The target is a DUF4440 domain-containing protein from Rhodobacterales.

Target sequence: MTENKWDEPERLSEILEQEHRVWQALVAGDAITDNEALHADFLGVYPSGFATRTDHVAQLTKGPSVQSYTISEPRLLDLGKCHQCLSYRASFIRPGETAEQVMYVSSIWRQQNGAWINIFSQDTPADAKNGGA

Starting minibinder: QVISEKEIKELIKQVRPLMRYMIYLYNKGASNIDMQDLFKLNRLLKKLKKELDKKDYKKAEKVRKKIIKELKKLKKKGDKKLRKLIKKILKKQ

A model of the two together, with the target as the first chain:
């Protein structure tokens, strides 16, 4: 019983499922699901700058923003009863492209009214040595 | 026959090592087990914990039966270690 809380399989599975819901919305171009998963005060921190929920959903205006993806190496940082930070490695392909890109993502989920809502996400692009090695 | 509180807690405890091994297999990319299998099992465990909290042992028994059904499906497509873990759980049910 001395394992790190972020190793608990039940909580990891629950939050990881929510993260996959957002990625699947990006793959499907599903703006409604994307908007529903994100809090009205959502803050995204991306290489392009800060993003609101409206900005995040707007990436789907012309259809899917992701062609395919894989999540690996997930871990949780326990921020309390109502908040969890999920961090993971994402390998993905943009629509119309063939090369996989890699980034490390941190997302903070808040539990409200029996549901998890994404309040924060930050992408750290992998450099050439992470993607090539 | 309705499952007892003690039996519910034991089932929850026994499924955790199985879930850890499923996550391990997923991370290695070496199995027929995918994340949807893990998510389904976890949703059933969450429901079982909820019914335990309500002390609704009739509904908890229905959820236990669904968990057993899912474990049998997972046993058919898992590796030797996964099947051994599942057999151990099922033997006590």

All structures and effects on binding here are computed, so they are plausible estimates rather than measurements.

## Mutant 1: E10K

In the E10K mutant, the binder's predicted hold on the target is about the same. Binder position 10, in helix 1, makes no steady contact with either charge. Elsewhere, binder R20 gains a hydrogen bond to the target's D7 backbone, while binder Y26 loses one to the target's I71 backbone. The starting design remains the template, the best design so far.

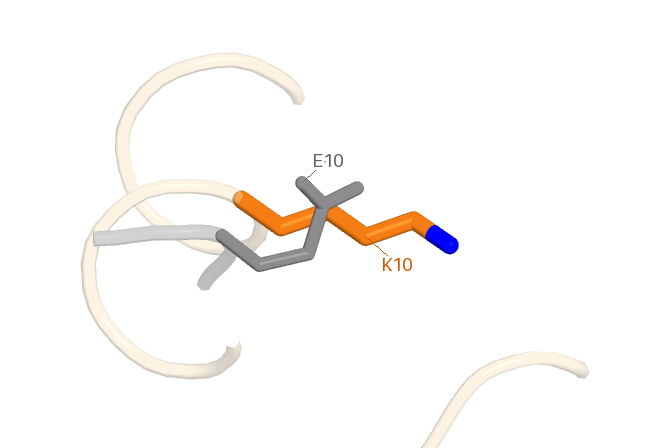
Binder edit E10K, with the old side chain gray and the new orange; target residues, blue in other close-ups, are too distant to draw. Each close-up shows one of several predicted models, with close polar atoms joined by dashes; the text goes by what most predictions agree on, which may be fewer bonds.

## Mutant 2: F39H

It would seem that F39H leaves predicted affinity far lower. Binder F39, in helix 2, lies against the target's helical residues S13, L16, E17 and H20, whereas the histidine mutant cannot be placed reliably. Histidine is probably too polar for the patch around target L16. The template keeps F39.

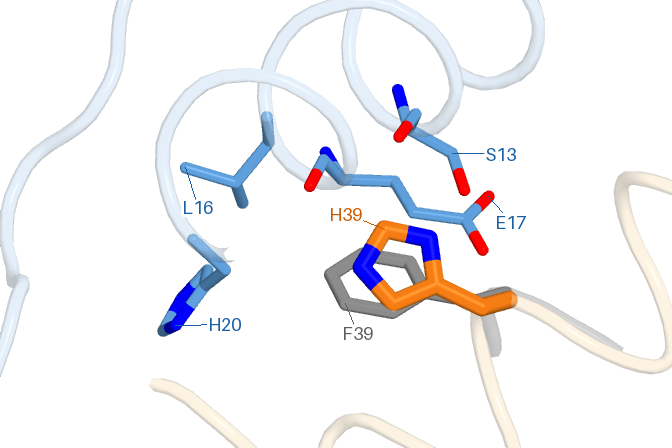
F39H laid onto the template's pose, with target S13, L16, E17 and H20.

## Mutant 3: Y26L

Following Y26L, the binder is predicted to bind more strongly. Its Y26, in helix 1, hydrogen-bonds to the target's I71 backbone, while leucine has no steady partner, so the contacts do not explain the gain. Y26L enters the template.

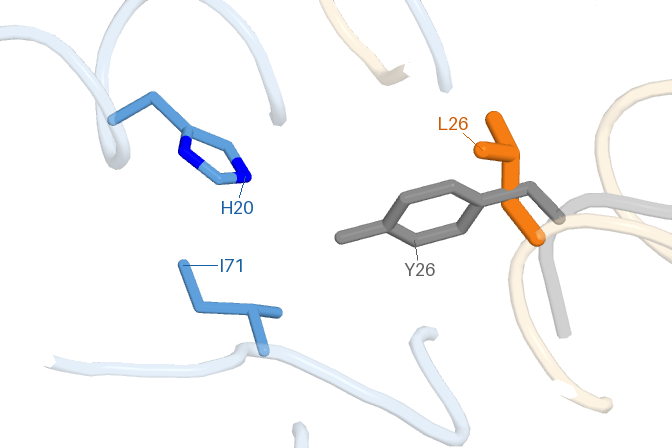
Y26L, with target H20 and I71.

## Mutant 4: R16E and M35F

The mutant with R16E and M35F loses much of its modelled affinity. In the template, R16 in helix 1 forms a salt bridge with target E10, and M35 in helix 2 touches target L16. The mutant has no convincing bound arrangement. Charge repulsion at 16 or a rigid ring crowding the surface at 35 could be responsible, but the effects cannot be separated. Both edits are dropped.

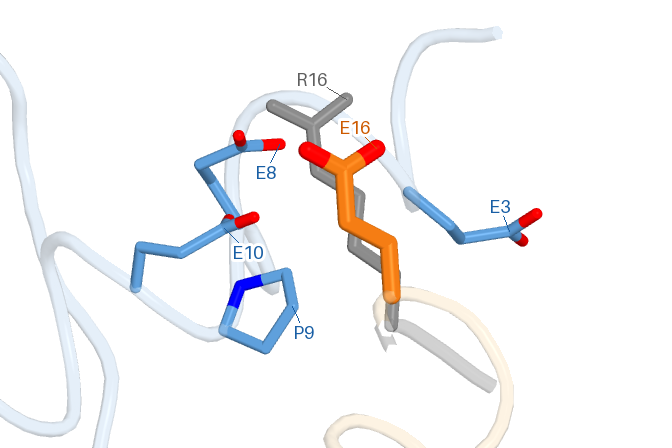
R16E, with target E3, E8, P9 and E10.

## Mutant 5: D34S and M35T

For D34S with M35T, the computed verdict is stabilizing for binding. Binder position 34, in a loop, has no steady contact before or after. Binder T35 keeps methionine's contact with target L16, adds packing against I71 and P74, and hydrogen-bonds to the target's H20 and I71 backbone.

Binder L26 now meets target P74 and makes a backbone-to-backbone hydrogen bond with target E73, which binder N27 also touches. Meanwhile, binder M19 and N42 stop packing against target E10, and binder F39 leaves target L16. A short side chain bearing both a methyl and a hydroxyl may let the binder settle nearer the target's strand and loop, though neither edit is tested alone. Both are carried forward.

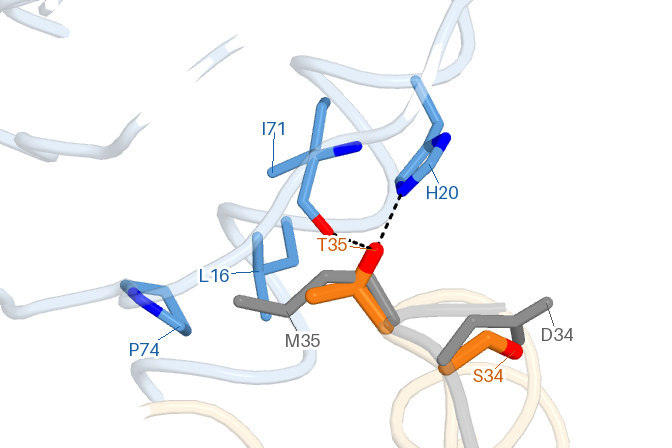
M35T and D34S, with the old binder laid onto the new pose beside target L16, H20, I71 and P74.

## Mutant 6: L38Y

With L38Y, the binder's expected hold is far weaker. Its L38, in helix 2, rests on target S13, and with tyrosine no dependable complex emerges. Packing against so small a residue probably leaves little room for a ring. L38 stays.

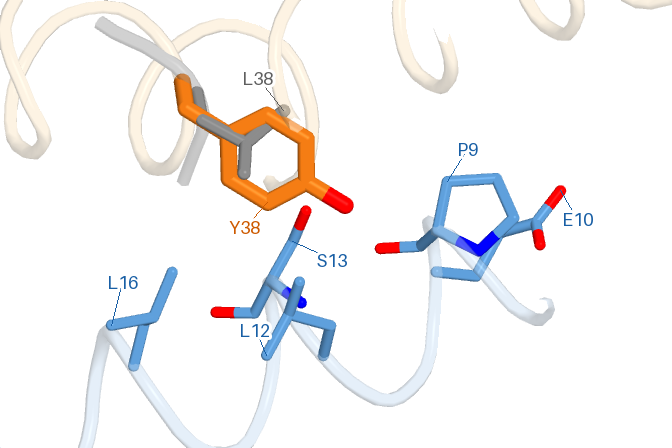
L38Y laid onto the template's pose, with target P9, E10, L12, S13 and L16.

## Mutant 7: Y24S

Y24S appears to leave computed affinity lower. Neither side chain at this helix 1 position steadily touches the target. However, binder N27 loses hydrogen bonds to target R75 and the P74 backbone, and binder T35 loses its bond to the target's I71 backbone. Binder M19 and K49 gain contact with target E10, as does binder F39 with target L16, without making up the difference. Y24 may help position the binder indirectly, and it is retained.

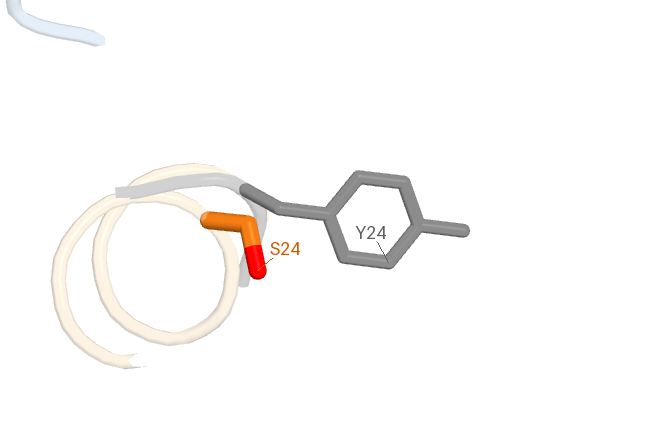
Y24S, with no target residue near enough to draw.

## Mutant 8: K81E

After K81E, the binder is expected to bind more weakly. This helix 4 position has no steady target contact in either form. The only interface change is an added salt bridge from binder K49 to target E10, which leaves the loss unexplained. The template keeps K81.

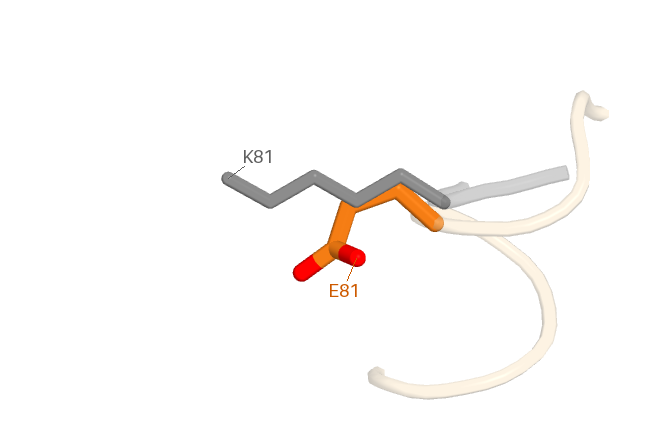
K81E, with no target residue within drawing range.

## Mutant 9: N27I and K46L

The mutant combining N27I and K46L loses a great deal of predicted affinity. Binder N27, in helix 1, touches target E73 and hydrogen-bonds to target R75 and the P74 backbone. Binder K46, in helix 2, pairs with target E14. The mutant's placement is uncertain, plausibly because hydrocarbon side chains can supply neither the hydrogen bonds nor the salt bridge. Either edit could dominate, and neither is kept.

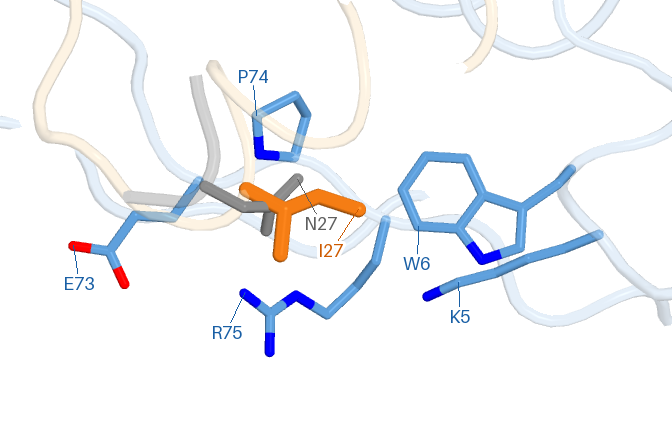
N27I, with target K5, W6, E73, P74 and R75.

## Mutant 10: F39V

F39V is modelled as stabilizing the complex. In the template, F39 contacts target S13, E17 and H20. Valine gives up S13 and H20, keeps E17 and recovers target L16. Taken with the histidine mutant, this suggests that a compact nonpolar fit against that leucine matters more than a broad ring. F39V joins the template.

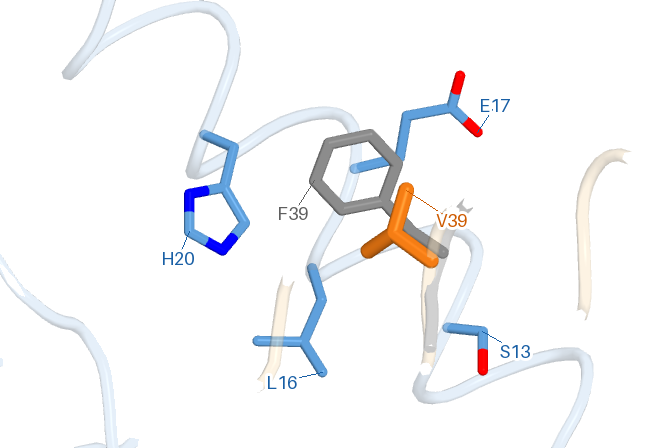
F39V, with target S13, L16, E17 and H20.

## Mutant 11: L26Y

In the L26Y mutant, the binder's predicted grip is much weaker. Leucine lies against target P74 while its backbone bonds to that of target E73, but tyrosine only grazes them. Binder N27 also loses its bond to the target's P74 backbone, and binder T35 its packing against target I71, although binder Q36 gains a hydrogen bond to target Y69. The original tyrosine seems too bulky for the close approach to this loop. L26 stays.

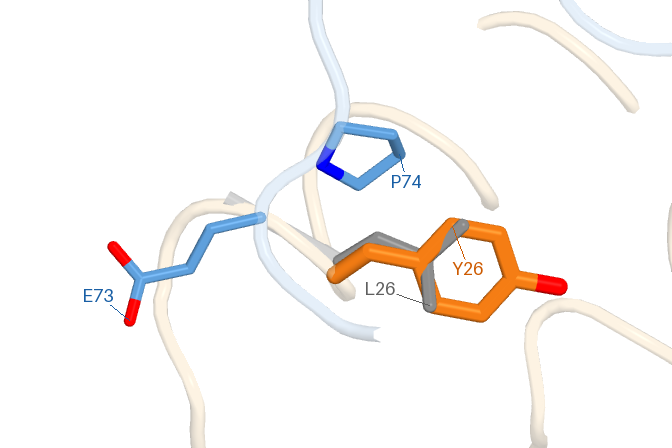
L26Y, with target E73 and P74.

## Mutant 12: N27D and R43Y

Together, N27D and R43Y seem to leave modelled affinity lower. Binder D27 trades asparagine's packing and hydrogen bonds along target E73 to R75 for a salt bridge with R75. In helix 2, binder R43 pairs with target E17, which tyrosine hardly reaches. Aspartate's lack of a side-chain hydrogen donor and the lost charge at 43 could each contribute. The template is unchanged.

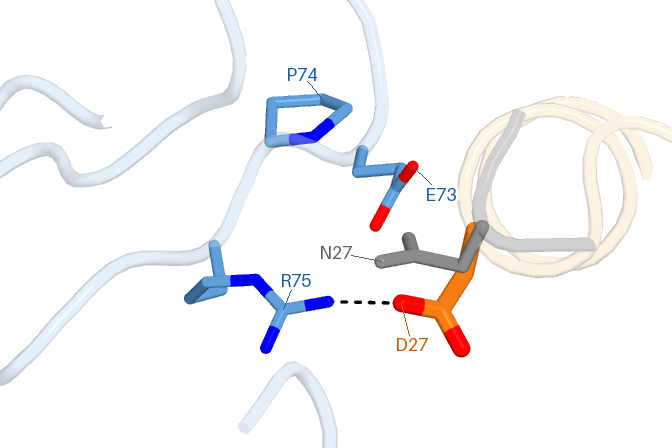
N27D, with target E73, P74 and R75.

## Mutant 13: S4T

Following S4T, the binder is predicted to bind about as strongly as before. This conservative edit lies in a binder loop, where neither residue makes lasting contact with the target. It is not carried forward.

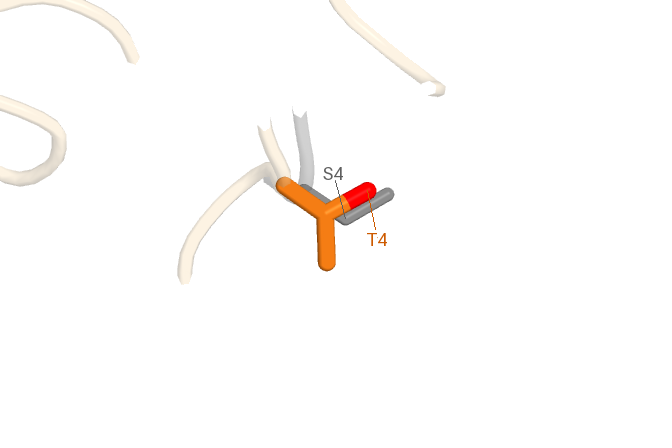
S4T, with no target residue close enough to show.

## Mutant 14: L85I

The L85I mutant roughly keeps its computed affinity. One hydrophobic side chain replaces another in binder helix 4, and neither steadily engages the target. The template retains L85.

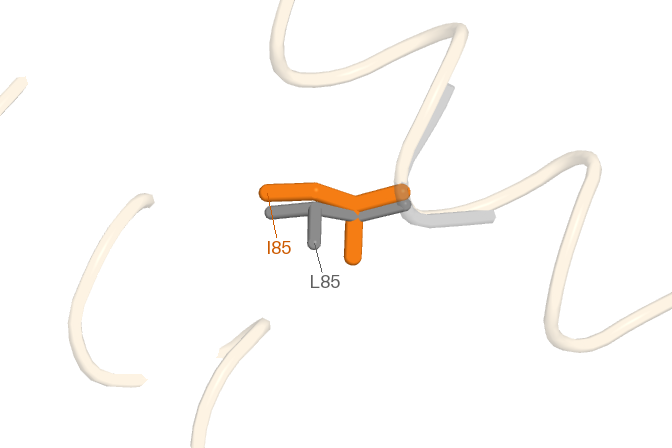
L85I, with the target too distant to draw.

## Mutant 15: N27S

For N27S, the predicted verdict is about neutral. Asparagine's contacts with target E73, P74 and R75 give way to a hydrogen bond from serine's backbone to R75. The amide therefore seems dispensable, at least when a small, neutral, polar residue replaces it. N27 stays in the template.

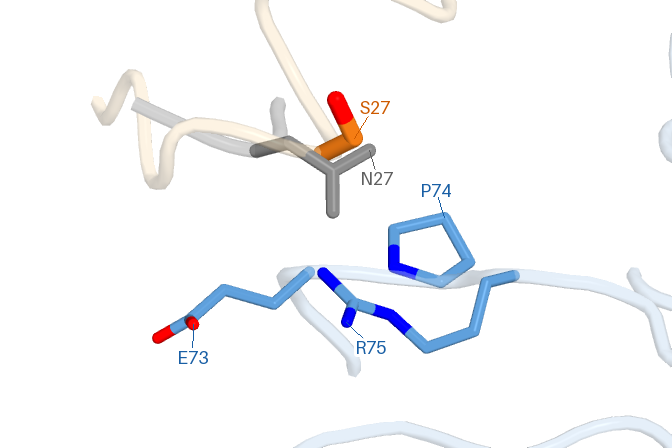
N27S, with target E73, P74 and R75.

## Mutant 16: K46R

With K46R, the binder's modelled hold is essentially unchanged. Lysine forms a salt bridge with target E14, and arginine with target E17 instead. This acidic face appears to accept either positive side chain. The template keeps K46.

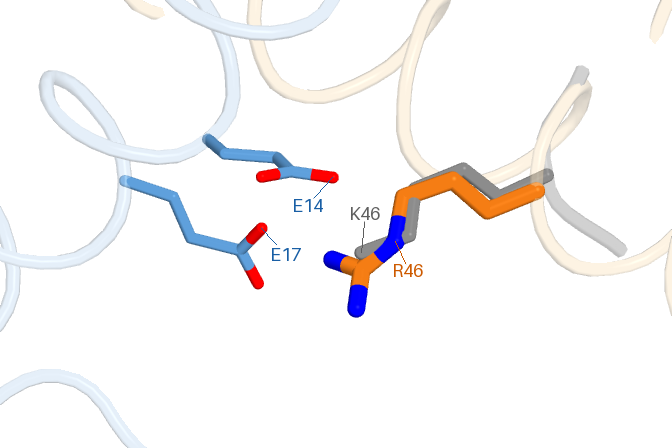
K46R, with target E14 and E17.

## The final design

The best design is mutant 10, which carries Y26L, D34S, M35T and F39V. It is predicted to bind far better than the starting design, and its interface is modelled with confidence.

Final sequence: QVISEKEIKELIKQVRPLMRYMIYLLNKGASNISTQDLVKLNRLLKKLKKELDKKDYKKAEKVRKKIIKELKKLKKKGDKKLRKLIKKILKKQ

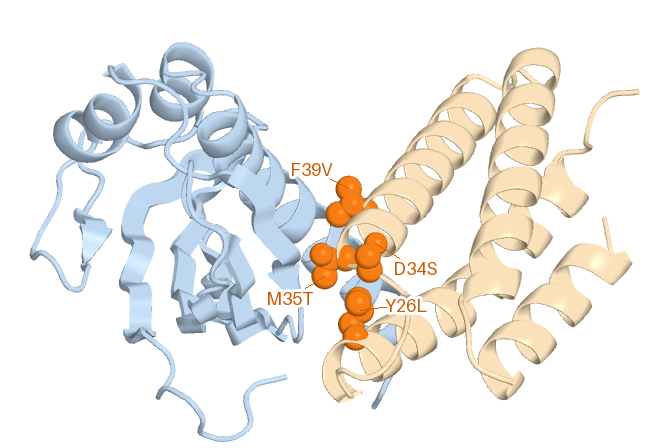
The final complex, with the target pale blue, the binder pale orange and the side chains that differ from the start as orange spheres.

## What this target wants

The predictions favor positive side chains facing the target's acidic helix: binder R16 and K49 pair with target E10, binder K46 with target E14, and binder R43 with target E17. Arginine serves about as well at 46. Mutants that remove the positive charge at 16, 43 or 46 all fare worse, although each carries a second edit.

They also favor close, mostly nonpolar packing. On binder helix 1, P17, M19 and I23 cover the target's W6, P9 and L12. On helix 2, L38 and N42 meet target S13, and V39 meets target L16 and E17. Valine is the best residue tried at 39, while histidine there and tyrosine at 38 are strongly disfavored.

Along the target's I71 to R75, the preferred binder has leucine rather than tyrosine at 26, and neutral, polar asparagine or serine at 27. At 35 it has threonine, tested only alongside S34, which both packs and hydrogen-bonds. Isoleucine or aspartate at 27 and phenylalanine at 35 are suspect, though seen only in paired edits. Finally, the predictions favor keeping binder Y24 and K81, even though neither steadily touches the target.